# Mutating a nanobody against an antibiotic biosynthesis monooxygenase

The target is an antibiotic biosynthesis monooxygenase from the Bacteroidota/Chlorobiota group, possibly just one domain of it.

Target sequence: MGSPLVRIVRLTLRPDAVDAFREIFEKAAPVIRSSPGCISLELWADARFPNIVTTHSRWENAEALEHYRSSPFFRQTWARTKTLFAAPPFAASHVVAG

Starting nanobody: EVQLQASGGGFVQPGGSLRLSCAASGATFSNSAMGWFRQAPGKEREFVSAIDGSEDGPHYYADSVKGRFTISRDNSKNTVYLQMNSLRAEDTATYYCAWTSDDEDFRNYEYWGQGTQVTVSS

Co-folded model of the target and the binder:
């Protein structure tokens, strides 16, 4: 069995796009959580700057994350989401080490 | 295997222009990102510009180059360009292009070109 994978994606939205992003995430979250191998999904907002947000998700393994990221749903959702950015997105994937 | 070939560097007067090219092989642009970085002697490598792989995807620029540099791509040639106008001495650096298959992460790139030298002589 593979180790759980933690995916962190940090987004810097235009200040006027925060509500639009929240609407996208609200509709997408149930679908993402239902993806095979998705363990959990949270949205974090920076404590000072509401236009800086982070998605934190956990996956049974890297294959599950990649399957989701290759899905038509992810591609369509990401295409809409990236129109809202004021700065390049950052992401990292981690294995649970402890 | 992705291979990147950066070219177009050279010597130019302040106020002049150069166009850098980065030809990619073994890469597709969909669902990917390409970027330009630069490193001057004794300094950390810094972000210059990046372009999303989708046709109408976003373009990004470091504040120091906004309004002077333009990133673009030609998908038929699998090539990304950096048009550099109004060049200044502080733009002197080795310029590197980079590619990643993860269009959620514009900071960490999987493949890097060899670099091309840009020198703006005063």

The structures and outcomes here are all unverified predictions from a model, not measurements. Numbering runs sequentially along each chain, with no antibody scheme.

The nanobody sits mainly on CDR3. Its acidic run of D102, D103 and E104 faces target arginines R7, R69 and R75, while D105, F106 and R107 follow the target's P88 to A91 stretch from loop into strand. CDR2 gathers around the target's helical K82, CDR1's N31 meets R75, and framework Y60 rests against the A87 to P89 loop. Mutations are always in the binder, and the contact partners named are the target's.

## Round 1: N31Q and D102E

N31 hydrogen-bonds to R75, and D102 forms salt bridges with R7 and R69. Given N31Q and D102E, the model expects greatly diminished binding. It cannot place the variant reliably. Both mutations keep the chemistry and add a methylene, so reach may matter, but we can't say at which position.

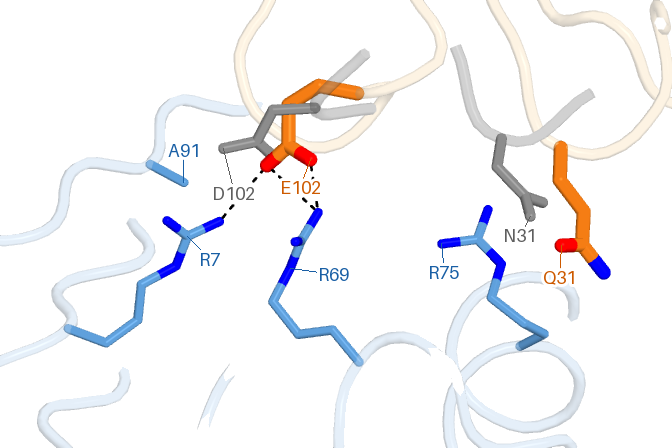
D102E and N31Q near target R7, R69 and R75, with old side chains gray, new ones orange and target residues blue. In every panel, a dashed line is a polar contact in that particular model; the text counts only contacts that most of the models share.

## Round 2: E104Q

E104 pairs with R7 and R69, lies against F74 and W78, and makes a backbone hydrogen bond with F90. Checked in silico, E104Q looks like an upgrade, and it becomes the running best. Glutamine hydrogen-bonds to both arginines, keeps the other contacts, and adds V9 and a backbone bond with A91. A neutral amide is probably easier to bury among these greasy side chains than a carboxylate.

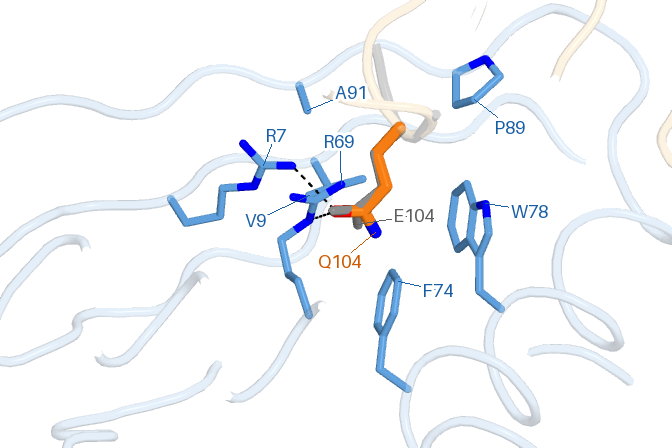
E104Q among target R7, V9, R69, F74 and W78.

## Round 3: D52Y and F106L

D52 forms a salt bridge with K82, and F106 covers P88 and P89, bonding backbone to backbone with P89. The binder bearing D52Y and F106L is predicted to engage more tightly than the running best, so both carry forward. Tyrosine lies against K82, and leucine keeps the proline contacts. Nearby, Y60 gains F85, D103 trades R69 for W78 and K82, and Q104 loses its A91 bond. The interface may have settled into a better fit, but neither mutation can take the credit alone.

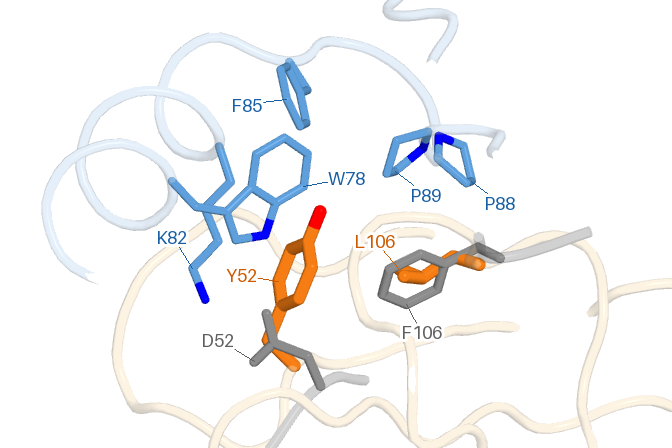
F106L and D52Y with target K82, F85, P88 and P89.

## Round 4: N31Y

N31 still leans on R75 and hydrogen-bonds to it. With N31Y, the modelled complex forms about as readily, and the running best stands. Tyrosine touches R75 without the hydrogen bond, and D103 lets go of W78 and K82. These polar contacts seem dispensable, or else the ring makes up for them.

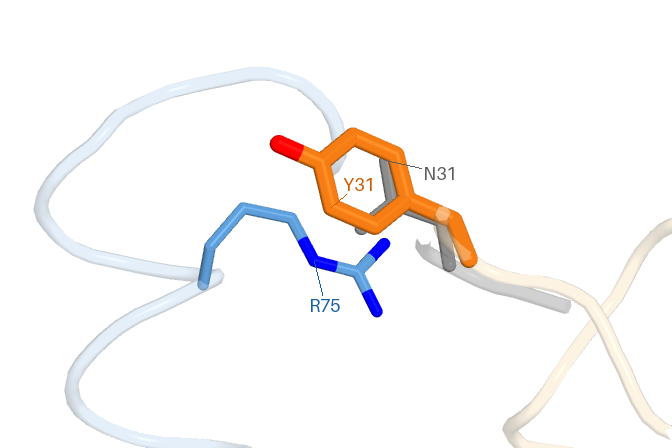
N31Y beside target R75.

## Round 5: G57Q

G57 in CDR2 only grazes K82 and T83. G57Q is expected to lower affinity sharply and is dropped. Glutamine hydrogen-bonds to K82 and Q104 regains A91, but S54 loses K82 and Y60 loses P89. The loop may need glycine's small size or backbone freedom more than it needs a new contact.

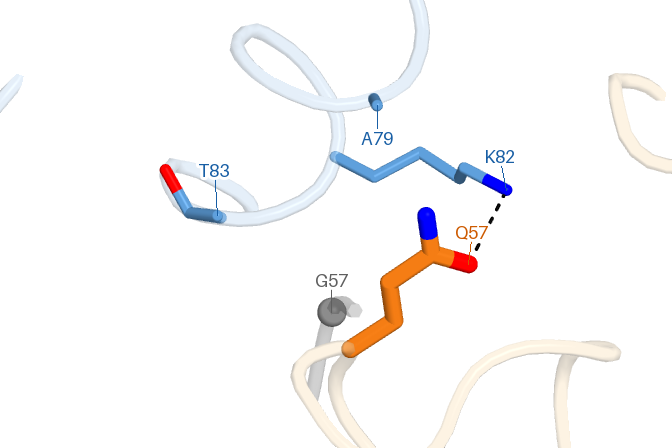
G57Q near target A79, K82 and T83.

## Round 6: S54E and R107M

S54 hydrogen-bonds to K82, and R107 lies against F90. The predicted takeaway for S54E and R107M is that binding holds steady, so neither is kept. Glutamate forms a salt bridge with K82, and methionine touches P88 as well as F90. Meanwhile Y60 loses P89, and D103 loses W78 and K82, so gains and losses may cancel.

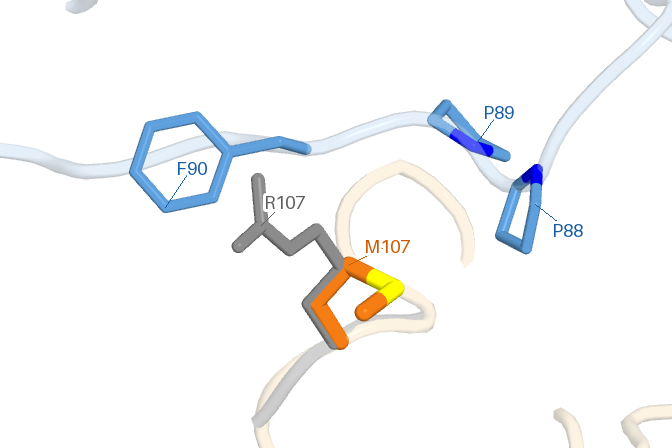
R107M beside target P88, P89 and F90.

## Round 7: N31Y and D105P

N31 contacts R75, while D105 sits against F90 and A91 on the target's strand. Given N31Y and D105P, the model expects much weaker binding, and the pair is set aside. No dependable pose emerges. Since N31Y alone was tolerated, suspicion falls on proline, which removes a backbone NH and could distort CDR3 where it follows the strand.

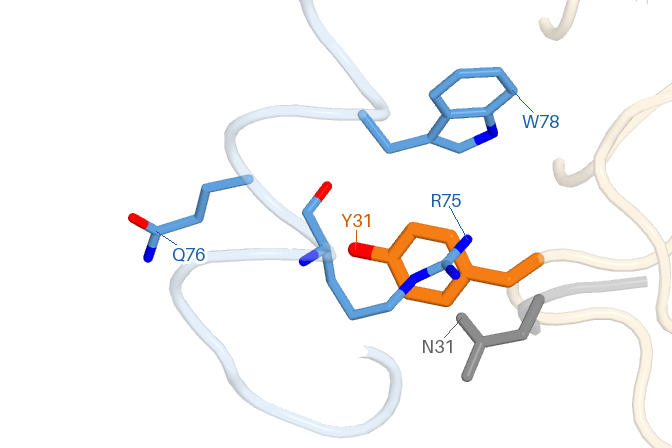
N31Y near target R75, Q76 and W78, with the variant laid onto the earlier design's pose.

## Round 8: Y52P and D105E

Y52 rests against K82, and D105 against F90 and A91. In silico, Y52P with D105E looks like a severe downgrade, and we keep neither. The model finds no convincing placement. Proline could bend CDR2, or glutamate could be too long beside the strand; this pair doesn't tell us which.

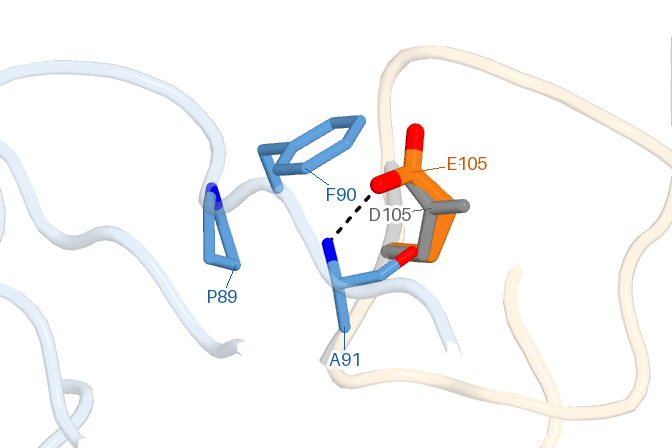
D105E near target P89, F90 and A91.

## Round 9: D103Y

D103 forms salt bridges with R75 and K82 and hydrogen-bonds to W78. The binder bearing D103Y is predicted to engage less tightly than the running best, which stays. Tyrosine settles against F74 and W78 but gives up the polar contacts. Aromatic packing apparently doesn't repay the loss of an acid between basic residues.

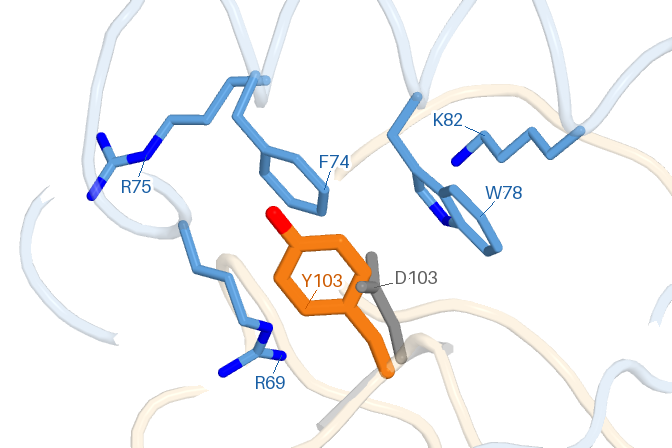
D103Y among target F74, R75, W78 and K82.

## Round 10: D56W and G57E

D56 just brushes A79 and K82, and G57 is similarly marginal at K82 and T83. With D56W and G57E, the complex is predicted to form less readily, so both are dropped. Tryptophan finds no lasting partner. Glutamate pairs with K82, but S54 again loses K82 and Y60 loses P89. That echoes G57Q, though the tryptophan may contribute too.

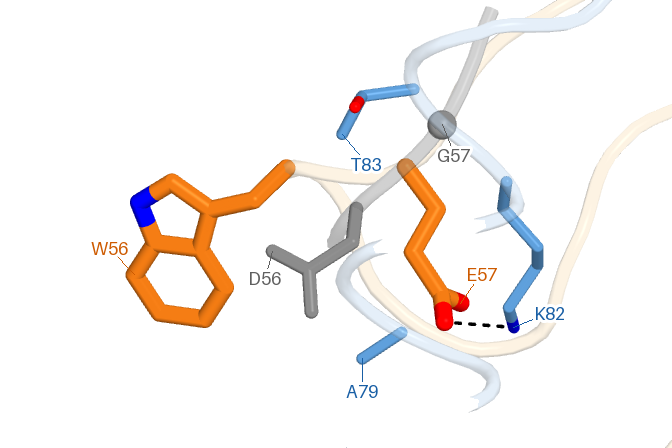
G57E and D56W near target A79, K82 and T83.

## Round 11: L106R and R107Y

L106 covers P88 and P89, and R107 touches F90. Together, L106R and R107Y are expected to cut affinity drastically, and neither is retained. The binder's placement becomes uncertain. A charge on the nonpolar proline surface is a plausible cause, but the tyrosine can't be excluded.

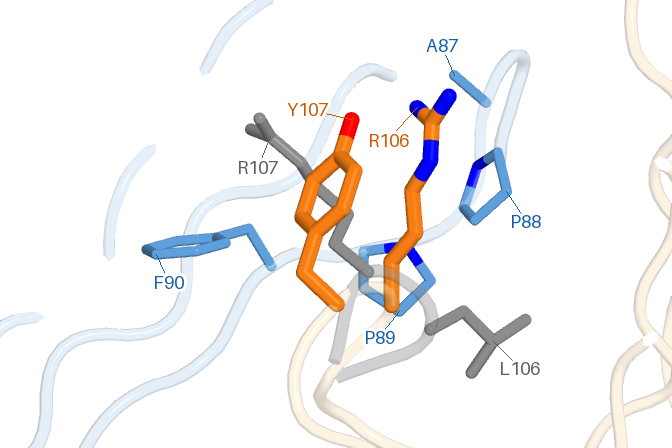
L106R and R107Y along target A87, P88, P89 and F90.

## Round 12: D56V

D56, as before, makes only glancing contact with A79 and K82. For D56V, the computed takeaway is essentially unchanged binding, and aspartate stays. Valine nestles against A79 while its backbone hydrogen-bonds to K82; D103 leans on W78, and Q104 regains A91. The extra contacts bring no clear benefit, which suggests a permissive edge position.

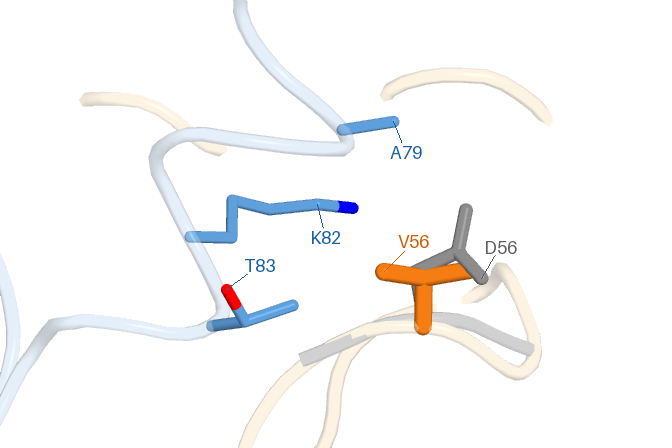
D56V beside target A79, K82 and T83.

## Round 13: G57R

G57 has no side chain to offer nearby K82 and T83. Given G57R, the model expects far poorer binding, and glycine stays. Arginine puts its positive charge against K82, and Y60 loses F85 and P89. Repulsion probably hurts, but neutral and acidic replacements also fared badly, so losing glycine is the likelier common cause.

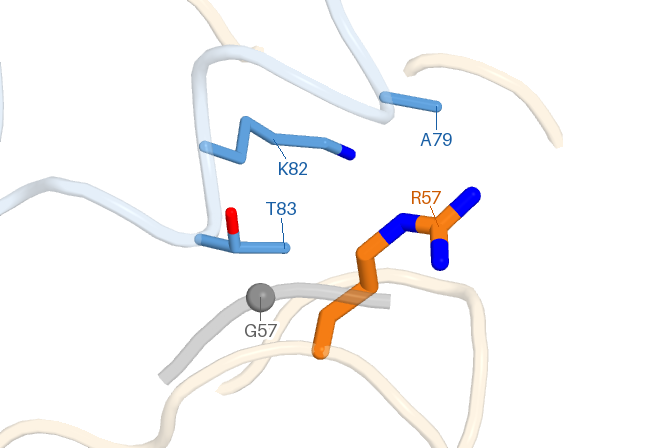
G57R near target A79, K82 and T83.

## Round 14: Y52A and Q104Y

Y52 lies against K82, and Q104 hydrogen-bonds to R7 and R69 beside F74 and W78. Checked in silico, Y52A with Q104Y looks like a major downgrade and goes no further. There is no trustworthy pose to inspect. Tyrosine may overfill the space at 104, and alanine would strip cover from K82, but their effects can't be separated.

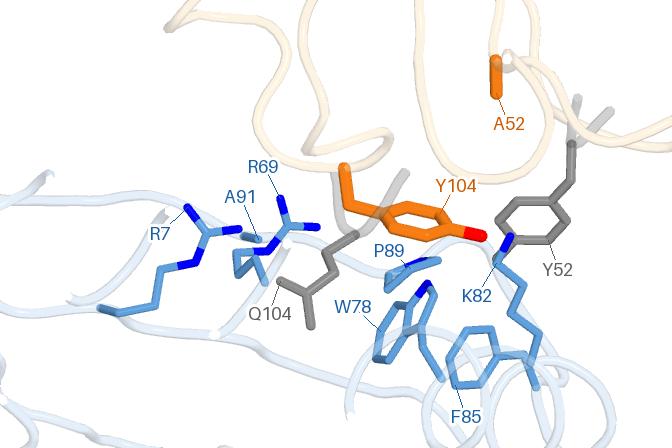
Q104Y and Y52A with target R7, R69, W78 and K82.

## Round 15: R107Q

R107 lies against F90 without an acidic partner on the target. The binder bearing R107Q is predicted to engage more tightly and becomes the running best. Glutamine keeps F90, adds P89 and hydrogen-bonds to the backbone of P88, although D103 loses its salt bridge to K82 and a hydrogen bond to W78. The bond to P88 is the likely gain. Methionine, which in round 6 also removed the charge, cannot donate it.

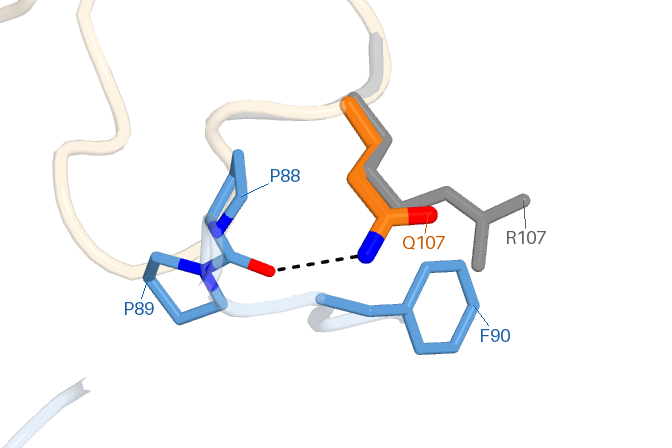
R107Q beside target P88, P89 and F90.

## Round 16: L106Y

L106 sits over P88 and P89, with a backbone bond to P89. With L106Y, the modelled complex forms far less readily, so leucine remains. Tyrosine keeps those contacts, while S54 loses K82 and Q107 loses P89. That hardly explains so large a drop. Phenylalanine sat here at the start, so the hydroxyl may be what fits poorly.

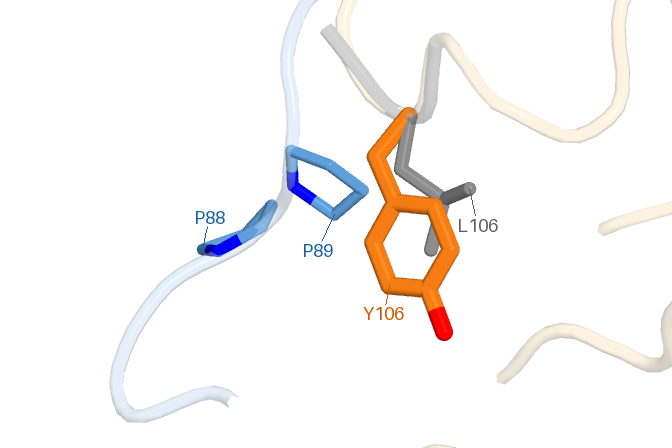
L106Y against target P88 and P89.

## Round 17: D105W

D105 still touches F90 and A91. D105W is expected to lower affinity steeply and is not kept. Tryptophan contacts A91 and A92 and hydrogen-bonds to the A91 backbone, while D103 rearranges against W78 and regains K82. However, framework F47 loses P88, and Y60 loses F85. The bulky ring may lever the framework away from the target's loop.

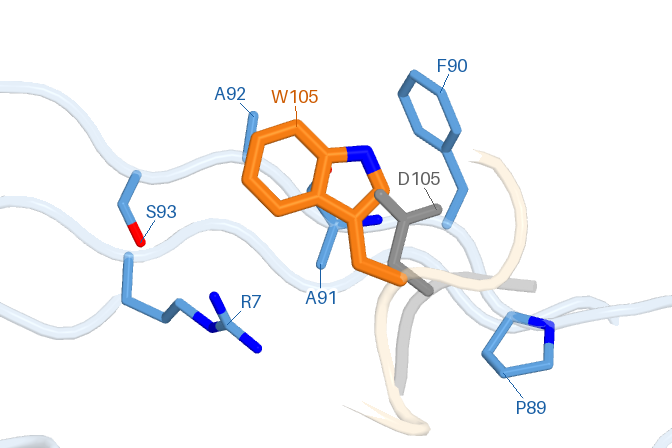
D105W along target F90, A91, A92 and S93.

## Round 18: D102Y

D102 holds its original salt bridges with R7 and R69. The predicted takeaway for D102Y is that binding deteriorates badly, and the running best stands. The model can no longer settle on a pose. Together with round 1, this suggests the arginine pair needs both the charge and the short reach of aspartate, though D102E was never tried alone.

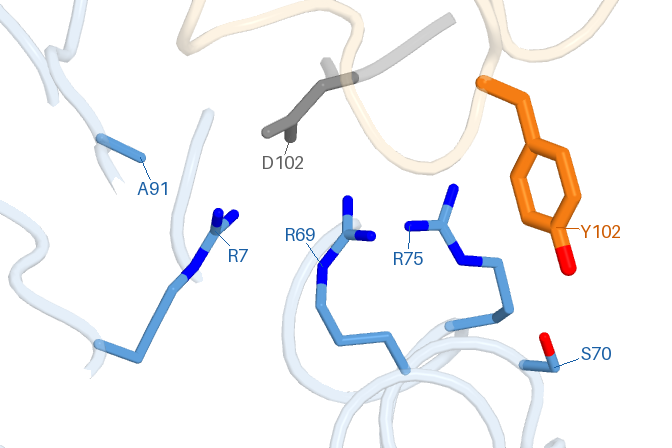
D102Y near target R7, R69 and R75, with the variant laid onto the earlier design's pose.

## The final design

The overall best comes from round 15 and carries D52Y, E104Q, F106L and R107Q. It is predicted to bind far better than the start, with a confidently modelled interface.

Final sequence: EVQLQASGGGFVQPGGSLRLSCAASGATFSNSAMGWFRQAPGKEREFVSAIYGSEDGPHYYADSVKGRFTISRDNSKNTVYLQMNSLRAEDTATYYCAWTSDDQDLQNYEYWGQGTQVTVSS

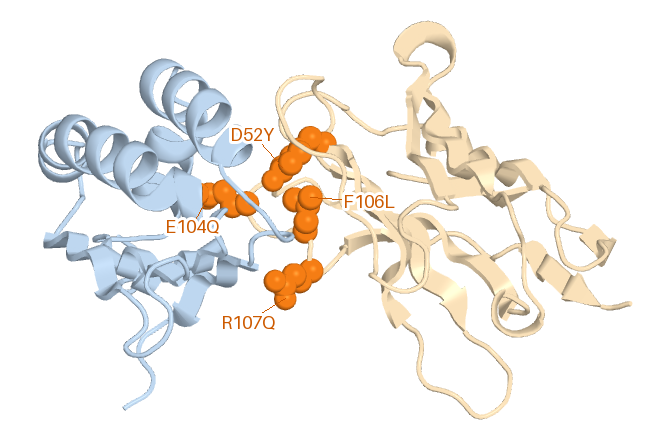
The final complex, with the target pale blue, the binder pale orange and side chains that differ from the start as orange spheres.

## What this target wants

The predictions favor a CDR3 that is acidic only in the right places. Aspartate at binder position 102 serves target R7 and R69, and aspartate at 103 serves R75. At 104, beside F74 and W78, a neutral glutamine does better than an acid. Along the target's P88 to A91 stretch, the model favors a compact aspartate at 105, a nonpolar leucine at 106 and a glutamine at 107 that can bond to the P88 backbone. Framework F47 and Y60 add aromatic cover to the proline loop.

Around target K82, the favored CDR2 has glycine at 57 and tyrosine at 52, although that tyrosine arrived together with L106. Positions 31, 54 and 56 look more forgiving. The predictions argue against a side chain at 57 and against tyrosine or tryptophan across 102 to 106, even where they add contacts. Prolines at 52 and 105 are also suspect, though neither was tried alone.